# Mutating a minibinder against a phage tail protein

Target, a phage tail protein: MELKQVDYPRGNEKVIAGHKLVFAPLPLGAIEKYQDQLSSASVPITTIIDVAHISLKRNYPDIQREFIADEILDMANMEEVLGLIINSSGLTHNGEKTGEQSGE

Starting minibinder: SNQLLQELKQQIQELIQIIEQQLKQLNAEILDKRLEAIKEAYEQAETAEQAKEILMNAEFFRGQVEEVIEEQQKQQQEQNQ

Predicted complex (target, then binder):
């Protein structure tokens, strides 16, 4: 199935399961809804599929959750995909403090 | 067995220490909270089966953290050029 991409996709491109995909930032509503699951010791597989769908749908409006669950994600790549989504969503700041600036 | 449990908990502890050092490079509250949840589960594990599940989750989390670091370094390099 050919995925129609929006004209100005957001996020970083990566090849996952043989598909060239751009994972968009999660909207704040999705972060608010899923942050507890995303910060749990065991992130539910359903949460991973849900956030991947929310991310990809912003760049691929017709992408189906079932396609992601059946063709994109597997046990070997789901941690990589989750990391891509976290990074694209700005849920990390540049981790280095500007200690040189304040290190007086 | 009890011996297997202790061996698994030692492996989890080593992973926790590695991930904790990696997270110091990041300012990521959601990842910090996930590490704390893994630590809590580790402290409460009483069976080898619980420890095996925690170990698998910690390995998964390590892969997540490494991907975040890799992507952030790539983005920072592009921004600093």
């Amino acid at each position: 199935m050919e995925l129609k991409q929006v004209d100005y996709p957001r996020g970083n491109e990566k090849v996952i399961a043989g598909h060239k995909l751009v994972f968009a930032p999660l909207p704040l509503g999705a972060i608010e809804k899923y942050q507890d699951q995303l910060s749990s010791a065991s992130v539910p597989i359903t949460t991973i599929i849900d956030v991947a769908h929310i991310s990809l749908k912003r760049n691929y409006p017709d992408i189906q959750r079932e396609f992601i669950a059946d063709e994109i994600l597997d046990m070997a790549n789901m941690e990589e995909v989750l990391g891509l989504i976290i990074n694209s969503s700005g849920l990390t700041h540049n981790g280095e403090k500007t200690g040189e600036q304040s290190g007086e | 067995s009890n011996q297997l449990l202790q061996e698994l908990k030692q492996q989890i502890q080593e992973l926790i220490q590695i991930i904790e050092q990696q997270l110091k490079q990041l300012n990521a509250e959601i990842l910090d909270k996930r590490l704390e949840a893994i630590k809590e589960a580790y402290e409460q594990a009483e069976t080898a089966e619980q420890a095996k599940e925690i170990l698998m989750n910690a390995e998964f989390f390590r892969g997540q953290v490494e991907e975040v670091i890799e992507e952030q370094q790539k983005q920072q390099q592009e921004q600093n050029q």

Every structure and outcome here comes from comparing computed models of the complex, and none is measured.

## Where helices 2 and 3 meet the target

The first variant is Q64F, on binder helix 3, where the glutamine rests against target L82. My read on Q64F is a large predicted loss in affinity relative to the parent, meaning the best design so far (here the starting one). The binder no longer has a reliable placement on the target. A rigid aromatic ring may be too bulky to fit against the target helix at this spot.

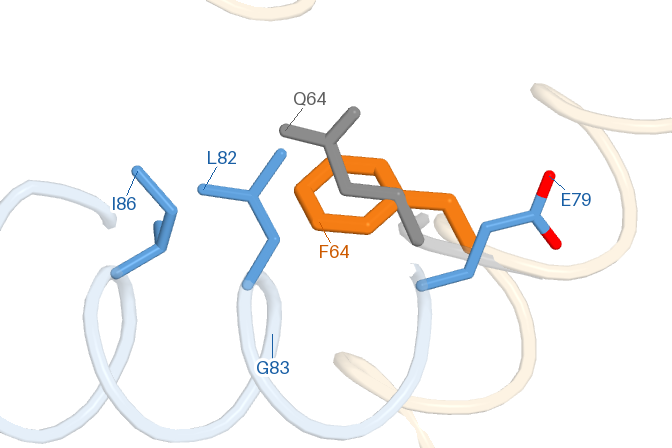
Q64F near target E79, L82, G83 and I86, with the old side chain in gray, the new one in orange and target residues in blue. Only one of the repeated predictions is pictured each time, with dashes for its possible hydrogen bonds; the description keeps to bonds found in a majority of the models.

Binder I38, on helix 2, touches target A41. Once I38E is introduced, the design is predicted to bind far more weakly, so the isoleucine stays. The modelled complex becomes too uncertain to read contacts from. The likely problem is that a carboxylate gives up water to approach an alanine methyl group and gets no polar partner in return.

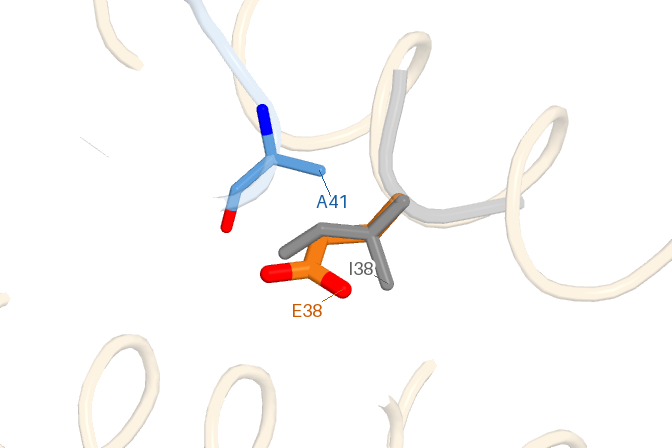
I38E beside target A41.

N57Y replaces a helix 3 asparagine that lies against target S42. As long as N57Y is included, the binder is expected to fall far short of the parent. No dependable binding mode emerges, perhaps because the space beside this target loop suits a small amide better than a phenol ring.

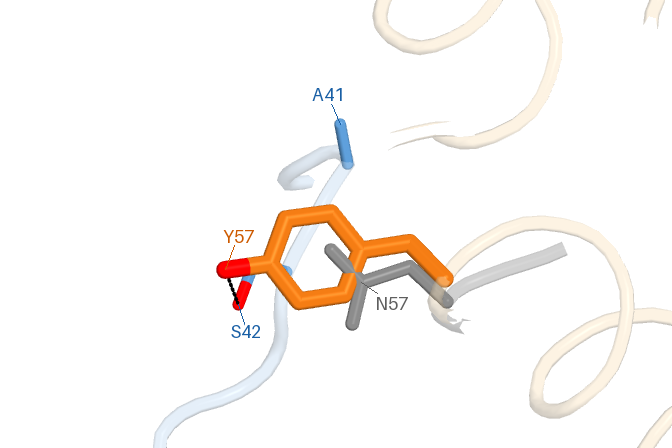
N57Y with target A41 and S42.

R34M changes a helix 2 arginine that lies along target S39 and V43 and hydrogen bonds to the backbone of target S40. I read this one as a large drop in predicted affinity. The binder's position becomes uncertain. Methionine keeps much of arginine's greasy stem but cannot donate a side-chain hydrogen bond, which suggests that the charged head matters.

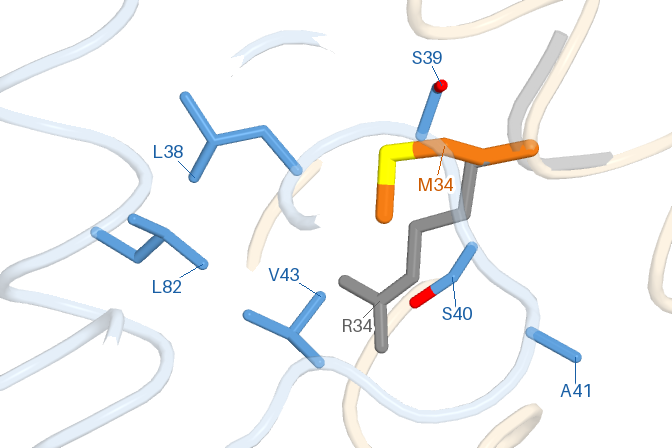
R34M overlaid on the parent's pose, with target L38, S39, S40, A41, V43 and L82.

A37E/Q64G alters both helices: binder A37 sits against target S40 and A41, and binder Q64 against target L82. With the pair introduced, computed binding is much weaker. There is no trustworthy interface to inspect. Glutamate could crowd the target loop, while glycine removes a contact and may loosen helix 3, but the two effects can't be separated.

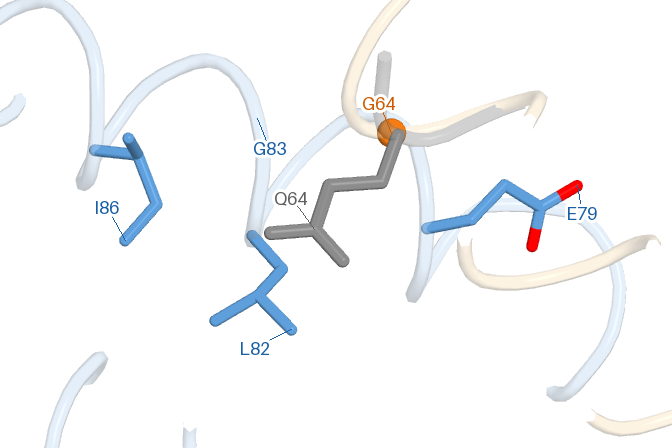
Q64G overlaid on the parent's pose, with target E79, L82, G83 and I86.

## Helix 3 along the target helix

Q64E/V68H changes the glutamine touching target L82 and a valine one turn along, which nestles against target G83 and T92. A binder carrying both is predicted to underperform the parent badly. It finds no well-defined position. A charge beside leucine and a ring in place of valine are both plausible culprits, and this variant alone can't distinguish them.

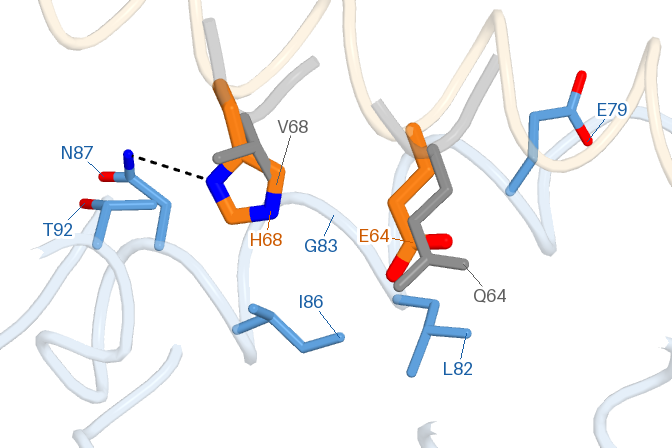
Q64E/V68H among target E79, L82, G83, I86, N87 and T92.

Farther along helix 3, Q75N shortens a glutamine that hydrogen bonds to target N87. My read of the prediction for Q75N is probably no real difference, so the parent stands. The asparagine only grazes target N87, which suggests the original hydrogen bond contributes little.

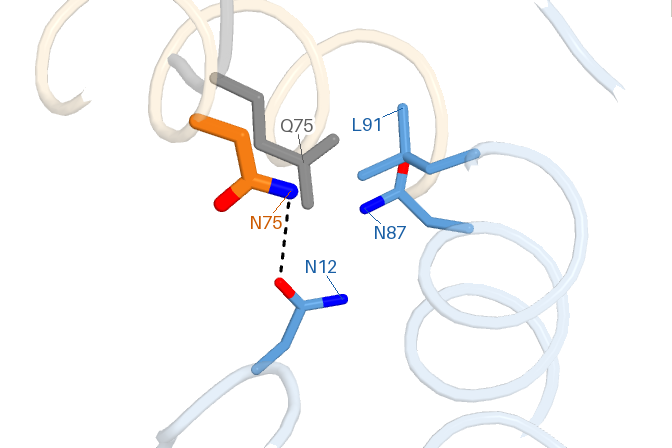
Q75N near target N12, N87 and L91.

Now V68H comes alone, replacing the valine against target G83 and T92. Once it is in, the design becomes a far weaker binder in the model. The docking is again unreliable, so this mutation would have been enough to sink Q64E/V68H, and the effect of Q64E remains unknown. Glycine lets a neighboring helix approach closely, and I suspect histidine needs more room than target G83 leaves.

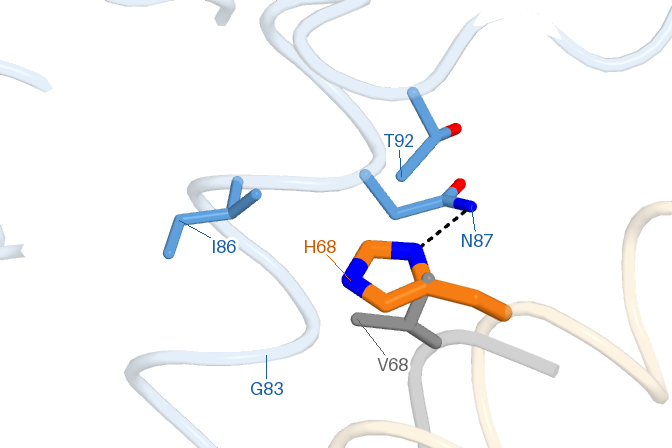
V68H facing target G83, I86, N87 and T92.

Q75F swaps the amide bonded to target N87 for an aromatic ring. With Q75F included, predicted binding tracks the parent closely, and the glutamine is retained. The phenylalanine makes no consistent target contact, and binder N27 stops packing against target H93. Position 75 seems peripheral enough to tolerate quite different side chains.

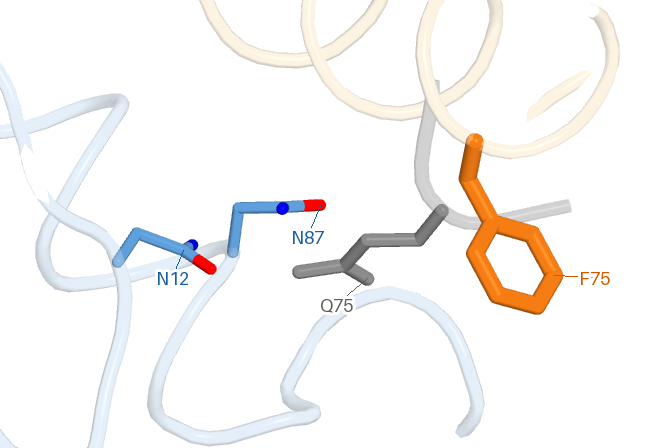
Q75F with target N12 and N87.

## Around the target's L91 to G95 loop

A28S adds a hydroxyl to an alanine in the binder loop before helix 2, where it touches target T92. Here's my read on A28S: a gain in predicted affinity, making this the new parent. The serine keeps the contact with target T92 and hydrogen bonds to the backbone of target L91, although binder I30 loses touch with target S39. The likely benefit is that serine satisfies a backbone polar group while adding very little bulk.

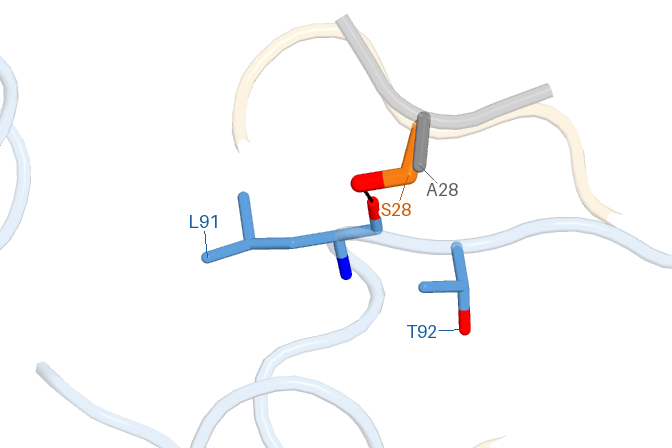
A28S beside target L91 and T92.

Binder Q72, on helix 3, hydrogen bonds to target T92. Once Q72E is introduced, the design becomes a tighter binder in the model, and the mutation joins A28S in the parent. The glutamate hydrogen bonds to target N87 instead, and binder L31 now rests against target T92. A carboxylate is a good acceptor for an asparagine amide, so the gain may come from that pairing, the added leucine contact, or both.

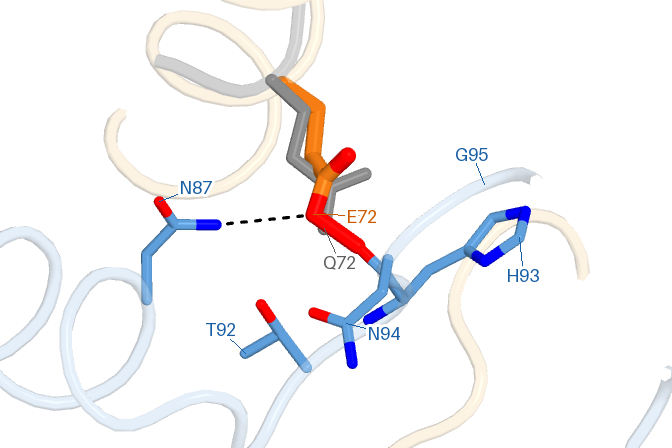
Q72E with target N87, T92, H93, N94 and G95.

L26Y/R34N changes a loop leucine that only brushes target H93, together with the helix 2 arginine. In this parent, binder R34 contacts target S39, S40 and V43 and also forms a salt bridge with target E79. As long as the pair is included, the binder is expected to trail the parent by a wide margin. No convincing complex forms. Given R34M, I suspect the loss of arginine, whose reach and charge asparagine lacks, though L26Y is not tested alone.

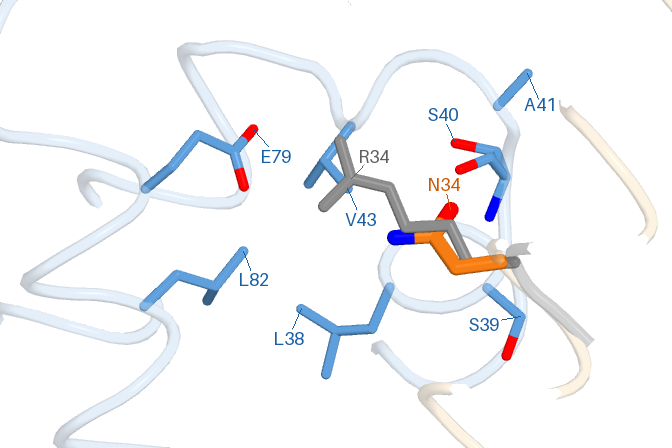
R34N overlaid on the parent's pose, with target residues including S39, S40, V43 and E79.

## The helix 3 face from F60 to E71

F60M replaces a ring that lies across target M75, M78 and E79. I read F60M as probably no real change in predicted affinity, and the parent keeps phenylalanine. Methionine touches the same target residues, so this patch appears to accept hydrophobic bulk whether or not it is aromatic.

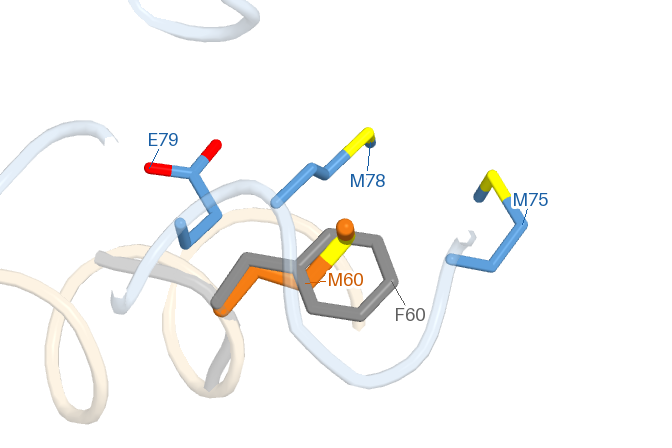
F60M against target M75, M78 and E79.

Q64F returns on the A28S/Q72E parent, where the glutamine touches target E79 as well as L82. Once the ring goes in, predicted binding is far weaker. The binder again lacks a credible placement. The mutations gained elsewhere don't rescue it, which fits a local problem with the ring's shape.

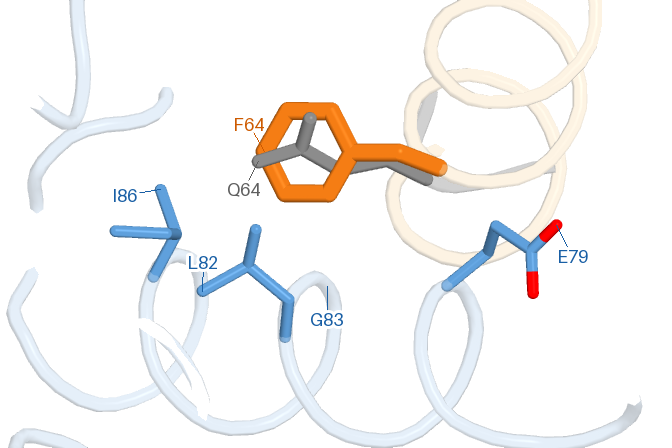
Q64F with target E79, L82, G83 and I86.

E71D removes one methylene from a glutamate that lies against target N12, L84 and N87. With E71D included, the binder is predicted to underperform the parent severely. Aspartate reaches only target N87, and binder E67 no longer packs against target K14. Since the charge is unchanged, length is the likely issue: glutamate can span the target helix and the nearby strand.

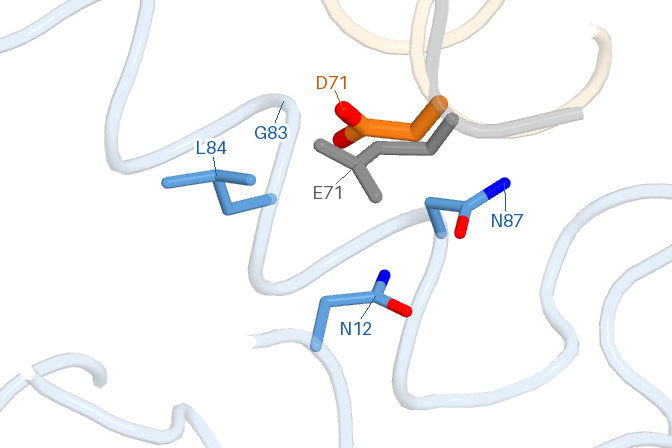
E71D near target N12, G83, L84 and N87.

G63T/Q64M changes a glycine with no lasting target contact and the glutamine that touches target E79 and L82. My read on this pair is a predicted gain in affinity, and both mutations pass into the parent. Threonine meets target E79, while methionine keeps the glutamine's contacts and extends to target G83 and I86. Binder R34 also gains a backbone-to-backbone hydrogen bond with target S39. A flexible hydrophobic chain may fill a space that phenylalanine can't fit, but neither mutation is tested alone, so the credit belongs to the pair.

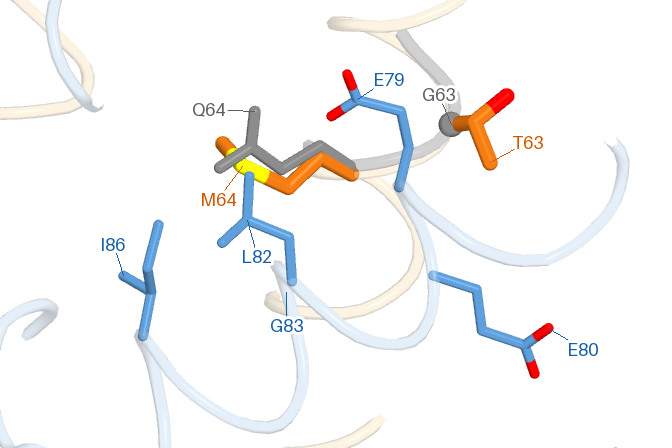
G63T/Q64M along target E79, E80, L82, G83 and I86.

## Around target S39 and E79

K33R/F60M changes a helix 2 lysine touching target S39 and the phenylalanine over target M75, M78 and E79. Once both are introduced, modelled binding is neither tighter nor weaker, and neither is carried forward. The arginine keeps the contact with target S39 and adds a salt bridge to target D36, while methionine now touches only target E79. A gain might be offsetting a loss, or both changes might simply matter little.

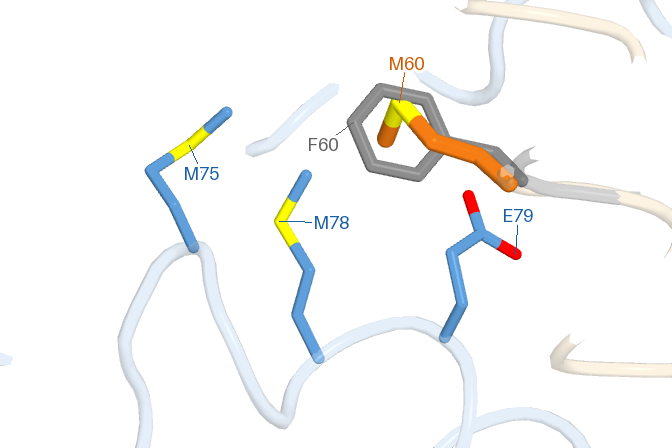
F60M with target M75, M78 and E79.

R34E reverses the charge of the arginine that lies against target S39 and V43, hydrogen bonds to the backbones of target S39 and S40, and pairs with target E79. As long as R34E is included, the binder is expected to fall far behind the parent. Its placement can no longer be trusted. Glutamate's side chain can't donate a hydrogen bond to the loop and would probably repel target E79.

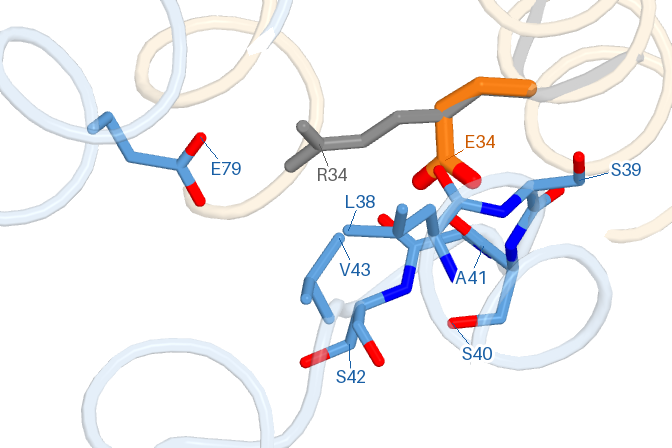
R34E overlaid on the parent's pose, with target L38 through V43 and E79.

## The whole interface

The best design is A28S/G63T/Q64M/Q72E. It is predicted to bind far better than the starting minibinder, and its interface is modelled with confidence.

Final sequence: SNQLLQELKQQIQELIQIIEQQLKQLNSEILDKRLEAIKEAYEQAETAEQAKEILMNAEFFRTMVEEVIEEEQKQQQEQNQ

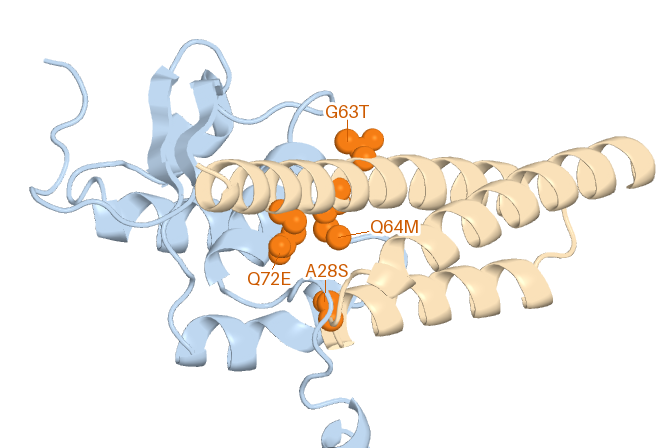
The final complex, with the target in pale blue, the binder in pale orange and the side chains that differ from the start as orange spheres.

At the target's S39 to V43 stretch, the predictions favor arginine at binder position 34, where it reaches both the loop backbone and target E79. Every variant that replaces it fares far worse. They also favor keeping nonpolar binder I38 against target A41 and compact binder N57 against target S42. Small binder A37 is worth retaining too, though it is changed only in a pair.

Along the target helix, the predictions favor side chains that fit closely. Binder position 60 accepts phenylalanine or methionine, threonine at 63 and methionine at 64 help as a pair, 68 suits a compact valine, and 71 needs the reach of glutamate. Binder E67 and E70 form salt bridges with target K14 in the final model, but no variant tests them. Toward the edge, serine at binder position 28 and glutamate at 72 each improve predicted binding, with hydrogen bonds to the backbone of target L91 and to target N87 respectively. Binder position 75 tolerates both replacements tried.

The computed results argue against rings at binder positions 57, 64 and 68, a negative charge at 34 or 38, and a shorter side chain at 71, even one with the same charge.